# Nanobody mutations against a DUF4397 domain-containing protein

The target was a DUF4397 domain-containing protein from Eubacteriales.

Target sequence: MDFCNKFQSSINLPNPITQVASMSYDLYQSIQGNFFLGSTDELIFGNGTRAWAGLFNPFNSNVNFFVYSWEVANTGDSPIRAQIWFNSYPTGQPMRVLTVAPGNTALCPLPKPKVKFLQATNVTSEPEDGVKAFVRRAQANTTVGDVEFGKFIFAPGGSFLIDLSNPEAPNEPAKAIVSYTWFEEKINC

Starting nanobody, numbered sequentially along the chain: QVQLQESGGGLVQPGGSLRLSCAASGDISGIIAVGWYRQAPGHQRELVAVKIFGVITDYTESVKGRFTISRDNARKMVYLQMNSLKPEDTAVYYCNAKKKRTKGGRLNLYDYWGQGTQVTVSS

A model of the two together, with the target as the first chain:
């Protein structure tokens, strides 16, 4: 059943020359249907294997994407290393995360991202190409992350990838969940 | 660098089928997308089908449900199965590979093209 044909109401805002309404940019992007979020499965790695999770901008997307936040939840019992990579491409067999949620669920139809959210496990080498941007160490049973406010920007073909390993406990299993929020802007030239 | 060679084009009646093949050789490291484009006389080259990172498949609207892209990584082959062909599908079909290289953090995308293979659909 299609519920998008409801009647519409109009909202009138005051419009004097000297008055403005302001909002945070993330809220603006979410209202426009351009803000997205998702989490991986619980990624299993360790014992000589790695995992990764990444946002990948298809070359034909016609958008830039802006990383708003990222988090790594270490759900295991030993420390893990999270290496952030800019514009790398993955090794191993990637798996596509099936569900990415829009921040704005009130739109009809529901917004869909152009950016793809992928994960992989049983990986034996680092991502190739690109730049090692920075690293985080996540203690057992902790979550690390940061809000970037859209400062990490990726054109079509670009990517933001977190590569997970456990070099401090290499003979032990490891597990973690990676979460991202981002927004997309259409390229108009 | 990367060399691409298409085959499988030809003349076919409307409603018929063709299978295009593309053989890749040379240095295939860093390829992030493979696909097919087509160009009819007097028109710009347009995307037909693409596989991105080996897991994302996209088609132009006019061929959805009729064309299927596939690949054989062991043989370095990319295929386009074209079914229910129409006269508007007449064009030169080009195999494409996109290679990504990042130098000092700067993203660079390079296109590699085959010579093209003619597909003609006429009654």
């Amino acid at each position: 059943m299609d519920f998008c044909n409801k009647f519409q109401s109009s909202i009138n805002l005051p419009n004097p020359i000297t008055q403005v309404a302001s909002m945070s940019y993330d809220l603006y992007q979410s209202i426009q249907g351009n803000f997205f979020l998702g989490s991986t499965d619980e990624l299993i790695f360790g014992n000589g294997t790695r995992a990764w999770a990444g946002l990948f901008n298809p070359f034909n997307s016609n958008v830039n994407f802006f990383v708003y936040s990222w988090e790594v939840a270490n759900t295991g019992d030993s420390p893990i290393r999270a290496q952030i990579w800019f514009n790398s491409y993955p090794t191993g067999q990637p798996m596509r995360v099936l569900t990415v949620a829009p921040g704005n669920t009130a739109l009809c139809p529901l917004p869909k991202p152009k950016v793809k959210f992928l994960q992989a496990t049983n990986v034996t080498s680092e991502p190739e190409d690109g730049v090692k941007a920075f690293v985080r160490r996540a203690q057992a049973n902790t979550t690390v992350g940061d809000v970037e406010f859209g400062k990490f920007i990726f054109a079509p073909g670009g990517s933001f990838l977190i590569d997970l390993s456990n070099p401090e406990a290499p003979n032990e299993p490891a597990k973690a969940i990676v979460s991202y929020t981002w927004f997309e802007e259409k390229i108009n030239c | 660098q990367v060399q691409l060679q298409e085959s499988g084009g030809g003349l076919v009646q409307p409603g018929g089928s063709l299978r295009l093949s593309c053989a890749a050789s040379g240095d295939i490291s860093g390829i992030i997308a493979v696909g097919w484009y087509r160009q009819a006389p007097g028109h710009q080259r347009e995307l037909v089908a693409v596989k991105i990172f080996g897991v994302i498949t996209d088609y132009t609207e006019s061929v959805k449900g009729r064309f299927t892209i596939s690949r054989d990584n062991a043989r370095k082959m990319v295929y386009l199965q074209m079914n229910s062909l129409k006269p508007e599908d007449t064009a030169v079909y080009y195999c494409n590979a996109k290679k990504k290289r990042t130098k000092g953090g700067r993203l660079n995308l390079y296109d590699y093209w085959g010579q093209g293979t003619q597909v003609t659909v006429s009654s």

No binder described here was made or tested; all structures and binding effects are computed predictions.

## G54E

Gly54, in the binder's CDR2, had no steady contact with the target. G54E left predicted binding about where it was. Glu54 found no partner either, which probably explains why the added charge mattered little. Some contacts elsewhere rearranged without net benefit, and the starting design remained the parent.

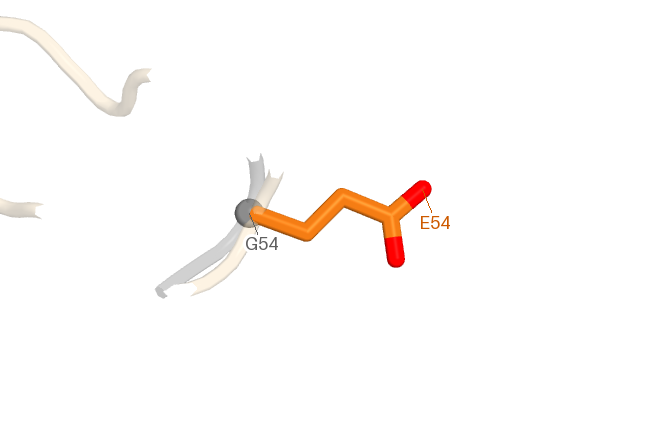
G54E, with no target residue near enough to draw; close-ups show the old side chain in gray, the new one in orange and target residues in blue. Here and below, any dashes link polar atoms that lie close in one sampled model; a bond that most other predictions lack is treated as absent in the text.

## A33V

Ala33 in CDR1 packed against target Phe59. Predicted binding of the A33V variant was worse than the parent's, and it was dropped. Val33 still touched Phe59, but the pose shifted and binder Val50 and Ile52 lost that ring. The larger, branched side chain may have crowded a site shared by several binder residues.

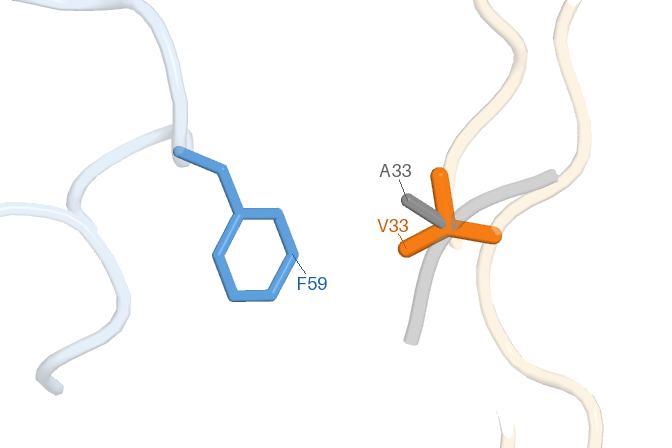
A33V with target Phe59.

## K100R

Lys100 in CDR3 formed a salt bridge with target Asp129, lay against Asn87 and hydrogen-bonded to its backbone. K100R produced a loss in predicted binding and was discarded. Arg100 kept the hydrogen bond and touched target Tyr89, but the salt bridge disappeared, as did the backbone hydrogen bond from binder Thr102 to Asp129. Despite having the same charge, the broader guanidinium group apparently fitted less well than lysine's compact amine.

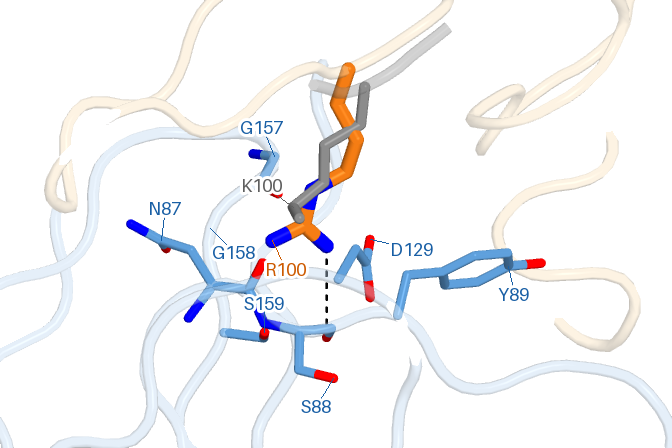
K100R with target residues including Asn87, Tyr89 and Asp129.

## R101Y

Arg101 in CDR3 only grazed target Asp129. With R101Y, modelled binding was essentially unchanged, and the parent was retained. Tyr101 made similarly marginal contact, suggesting that a positive charge was not required here, even near an acidic residue.

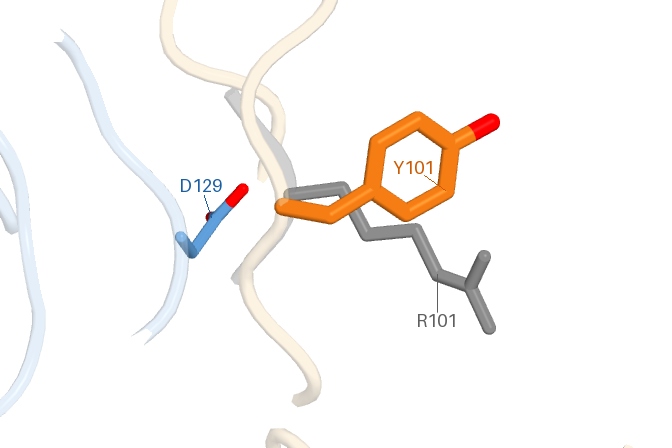
R101Y with target Asp129.

## F53M

Phe53 in CDR2 rested against target Phe56 and Pro90. Predicted binding was better with F53M, which became the new parent. Met53 kept both partners and also reached target Trp52, Tyr89 and Met95. Flexible methionine probably followed this hydrophobic surface more closely than a rigid ring could.

The pose shifted as well. Binder Ile32, Leu47 and Val55 gained contacts with target Tyr89, Asn60 and Met95, respectively. Binder Val50 left target Phe59, and the hydrogen bonds from binder Gly30 to target Tyr89 and from binder Lys100 to target Asn87 were lost.

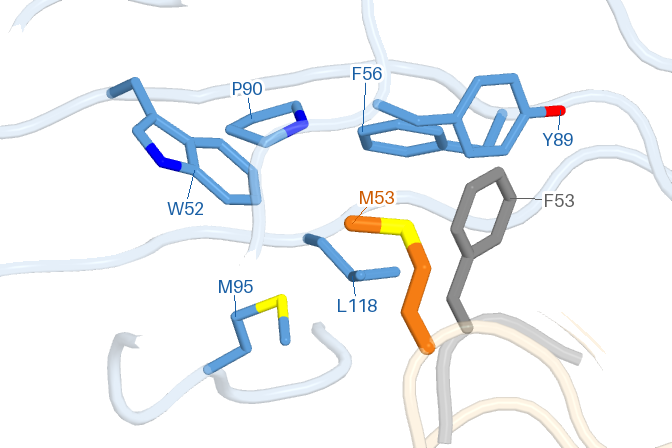
F53M with target Trp52, Phe56, Tyr89, Pro90, Met95 and Leu118.

## G30R

In the F53M parent, Gly30 of CDR1 had no stable target contact. G30R produced no net change in predicted binding and was not kept. Arg30 did form a salt bridge with target Glu128, but an ion pair at the edge of an interface may barely repay the cost of shedding water and ordering a long side chain.

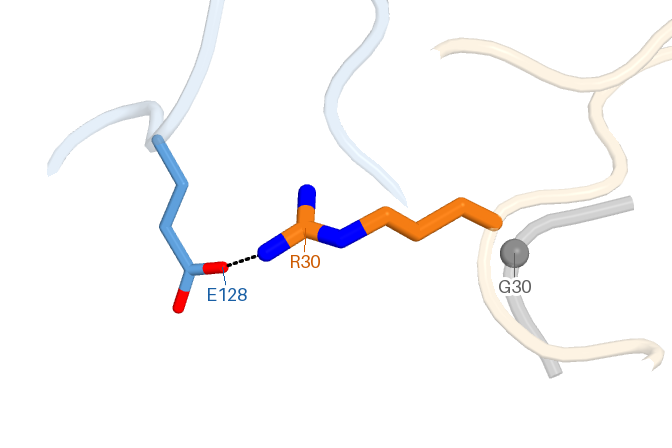
G30R with target Glu128.

## G105T

Gly105 in CDR3 made a backbone-to-backbone hydrogen bond with target Gly130. G105T left computed binding close to that of the parent, which stayed in place. Thr105 lacked that bond and only brushed target Val131, so neither the bond nor glycine's flexibility appeared essential.

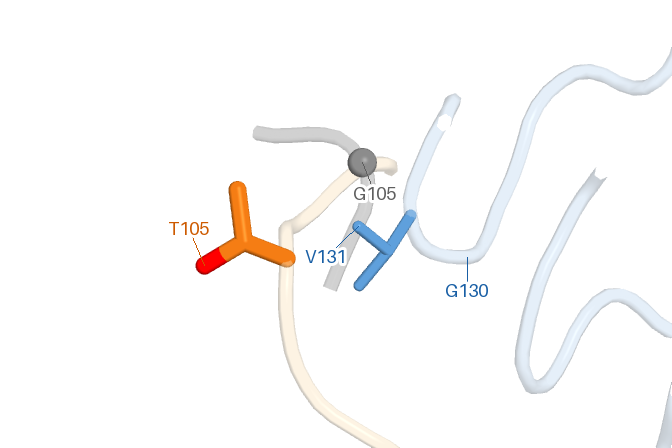
G105T with target Gly130 and Val131, the old binder laid onto the new pose.

## D58W

Asp58 in CDR2 had hydrogen-bonded to target Asn60 in the starting design but had no steady partner in the current parent. The D58W variant was predicted to bind better and was carried forward. Trp58 itself made only slight contact with Asn60. Around it, binder Leu47 and Val50 gained packing against target Phe59 while Ala33 loosened its own, and binder Met53 reached target Leu118. The benefit was probably indirect, arising from better seating of neighboring side chains or removal of an unpaired charge.

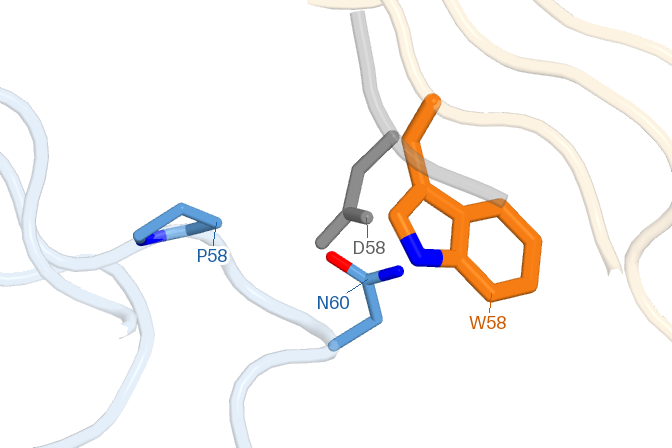
D58W with target Pro58 and Asn60.

## I56H

Ile56 in CDR2 lay against target Lys116 and Leu118. I56H produced a large loss in predicted binding and was rejected. His56 touched target Pro58 and Lys116 but not Leu118. Binder Met53 also lost target Pro90, and binder Lys100 no longer packed against target Asp129. A flat, polar ring was likely a poor substitute for an aliphatic group beside leucine and the hydrocarbon stem of lysine.

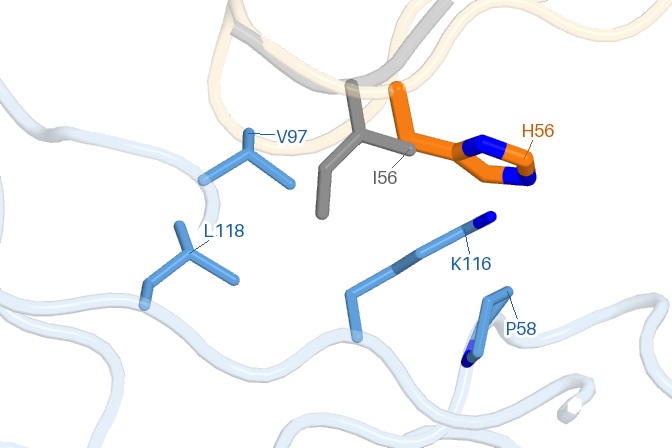
I56H with target Pro58, Val97, Lys116 and Leu118.

## G105D

In this parent, the backbone of CDR3 Gly105 hydrogen-bonded to target Asn87. G105D shifted predicted binding unfavorably and was not adopted. Asp105 preserved the bond, so the contacts did not explain the decline. Since threonine had been tolerated in an earlier parent, the negative charge may have been responsible.

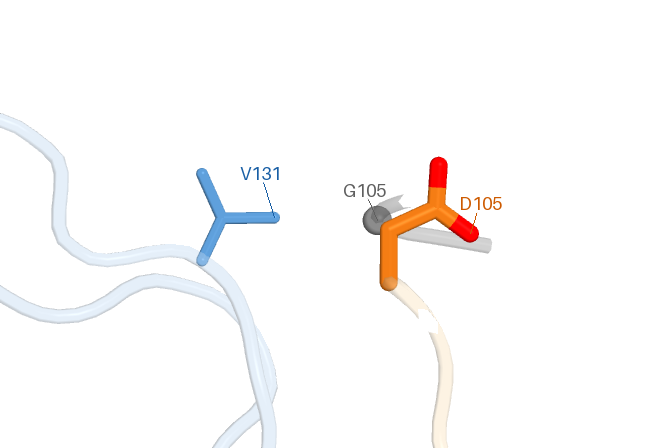
G105D with target Val131.

## I56K

I56K replaced the CDR2 isoleucine that contacted target Lys116 and Leu118. Predicted binding was far worse, and the parent was retained. The variant could not be placed on the target with confidence, so no new contacts could be assigned. Loss of hydrophobic fit, perhaps compounded by repulsion from Lys116, was a plausible cause.

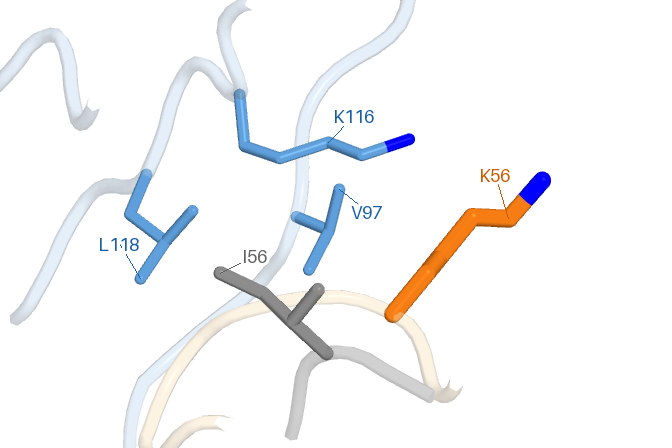
I56K laid onto the earlier design's pose, with target Val97, Lys116 and Leu118.

## L107V

Leu107 in CDR3 sat against target Gly157. L107V produced a gain in predicted binding and joined F53M and D58W in the parent. Val107 contacted target Asn87 as well as Gly157. Binder Lys100 traded its packing against target Asp129 for a hydrogen bond to that residue's backbone, while binder Thr102 gained packing and a backbone hydrogen bond with Asp129. The shorter side chain may have let CDR3 settle more closely onto the target.

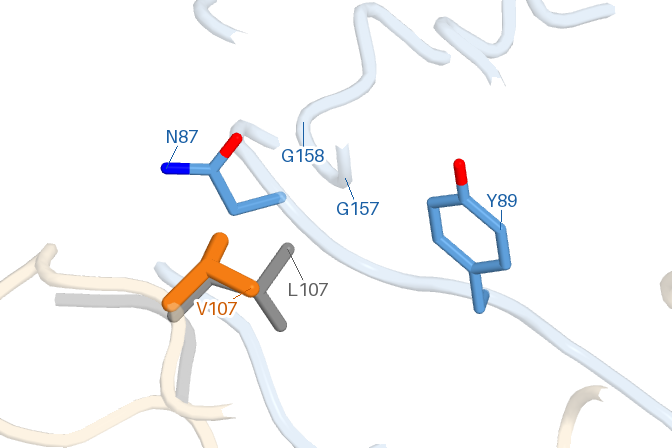
L107V with target Asn87, Tyr89, Gly157 and Gly158.

## I32L

Ile32 in CDR1 leaned on target Tyr89. I32L moved modelled binding in an unfavorable direction and was discarded. Leu32 kept the contact, but binder Met53 lost target Pro90, and binder Val55 lost target Met95 and Leu118. Moving the side-chain branch seemed to disturb the seating of neighboring CDR2.

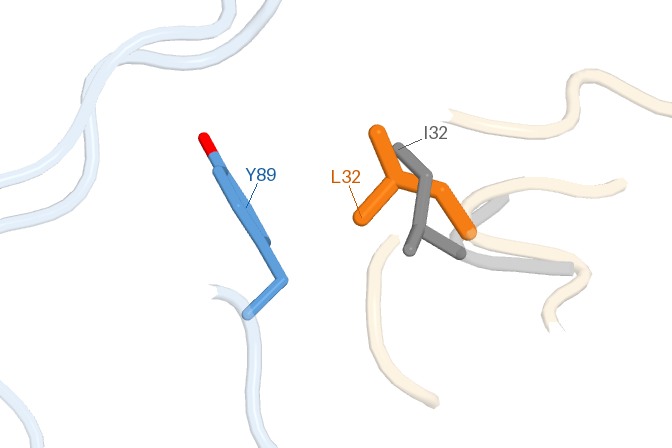
I32L with target Tyr89.

## R101Q

Arg101 in CDR3 still had only marginal contact with target Asp129. The R101Q variant was predicted to bind far worse than the parent and was dropped. Gln101 had no steady partner. Binder Lys100 regained packing against Asp129 but lost its hydrogen bond to that backbone, and binder Thr102 lost hydrogen bonds with target Asn87 and Asp129. Because tyrosine had been tolerated earlier, charge loss alone was an unlikely explanation; a large side chain here may help maintain the loop's shape.

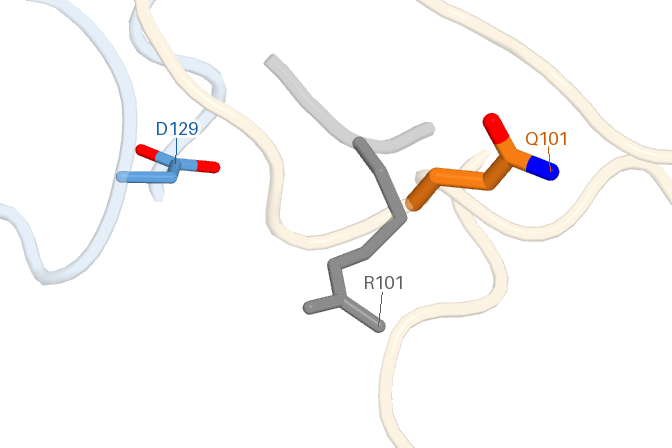
R101Q with target Asp129.

## A33T

By this stage, Ala33 in CDR1 made only light contact with target Phe59. A33T caused a large drop in predicted binding and was not kept. No reliable binding pose emerged. Threonine branches at the beta carbon as valine does, and the two results together suggested little room at this position, with the polar hydroxyl possibly adding a penalty.

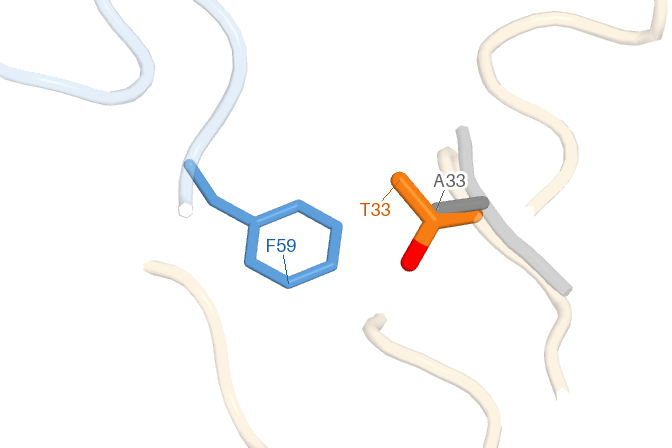
A33T with target Phe59.

## V50T

Val50 in CDR2 packed against target Phe59. V50T left predicted binding about level, and valine was retained. Thr50 maintained the contact, probably because its shape is nearly that of valine. Here, size appeared to matter more than a fully nonpolar side chain.

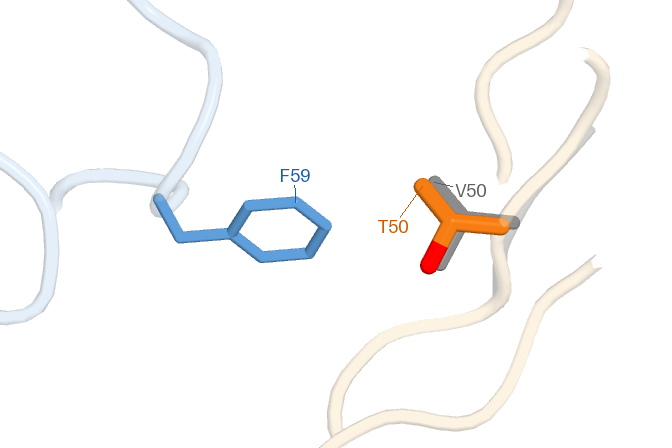
V50T with target Phe59.

## V55Y

Val55 in CDR2 touched target Met95, Val97 and Leu118. Predicted binding with V55Y was comparable to that of the parent, which was kept. Tyr55 lay against target Pro94 and Met95 and hydrogen-bonded to the Met95 backbone. It gave up Val97 and Leu118, however, and binder Met53 also lost Leu118, so gains and losses probably cancelled.

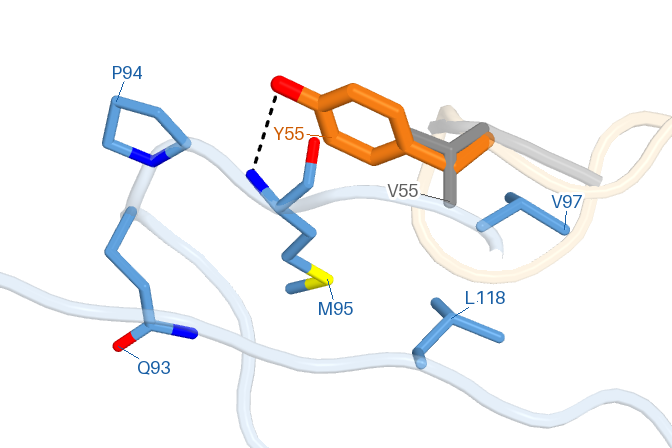
V55Y with target Gln93, Pro94, Met95, Val97 and Leu118.

## I56V

I56V removed one carbon from the CDR2 side chain contacting target Lys116 and Leu118. It produced a large loss in predicted binding and was rejected. Val56 reached Lys116 alone, and binder Lys100 and Thr102 each lost an interaction with target Asp129. Taken with histidine and lysine, this suggested that the site needed isoleucine's reach and shape as well as its hydrophobicity.

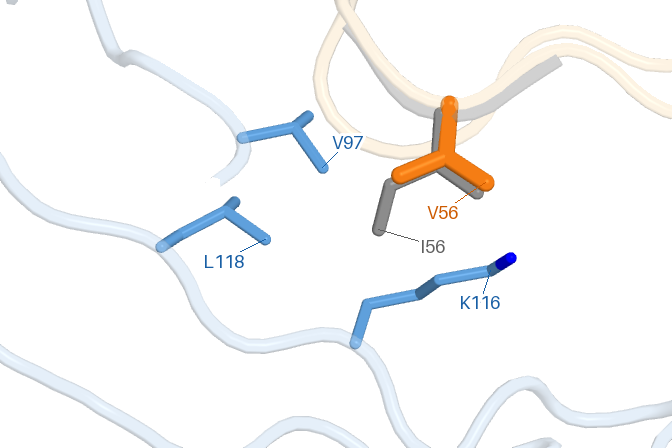
I56V with target Val97, Lys116 and Leu118.

## F53M/D58W/L107V

The best design overall carried F53M/D58W/L107V. It was predicted to bind far better than the starting nanobody, with a confidently modelled interface.

Final sequence: QVQLQESGGGLVQPGGSLRLSCAASGDISGIIAVGWYRQAPGHQRELVAVKIMGVITWYTESVKGRFTISRDNARKMVYLQMNSLKPEDTAVYYCNAKKKRTKGGRVNLYDYWGQGTQVTVSS

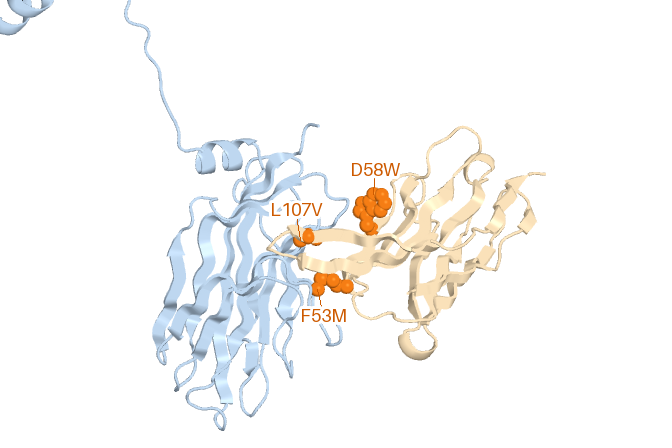
The final complex, with the target in pale blue, the binder in pale orange and the side chains that differ from the start as orange spheres.

## What the predictions favor

The predictions favored closely fitted hydrophobic side chains in CDR2. Flexible binder Met53 covered target Phe56, Tyr89, Pro90, Met95 and Leu118, while binder Ile56 spanned target Lys116 and Leu118. Binder position 55, alongside them, accepted valine or tyrosine, and isoleucine was preferred to leucine at CDR1 position 32, against target Tyr89.

Target Phe59 was surrounded by binder framework residue Leu47 together with Val50, Ile52, Lys98 and Leu109. In this region the models favored a small alanine at binder position 33, valine or threonine at 50, and tryptophan over aspartate at 58.

In CDR3, binder Lys100 supplied the salt bridge to target Asp129, and Thr102 hydrogen-bonded with target Asn87 and Asp129. A compact valine at binder position 107 suited target Asn87 and Gly157, and a large residue appeared useful at binder position 101 despite little direct contact.

In the binder, the predictions argued against shorter, polar or charged replacements for Ile56, beta-branched residues at 33, arginine at 100, glutamine at 101 and aspartate at 105. Adding charge at positions 30 or 54 brought no predicted benefit, even where it created a salt bridge.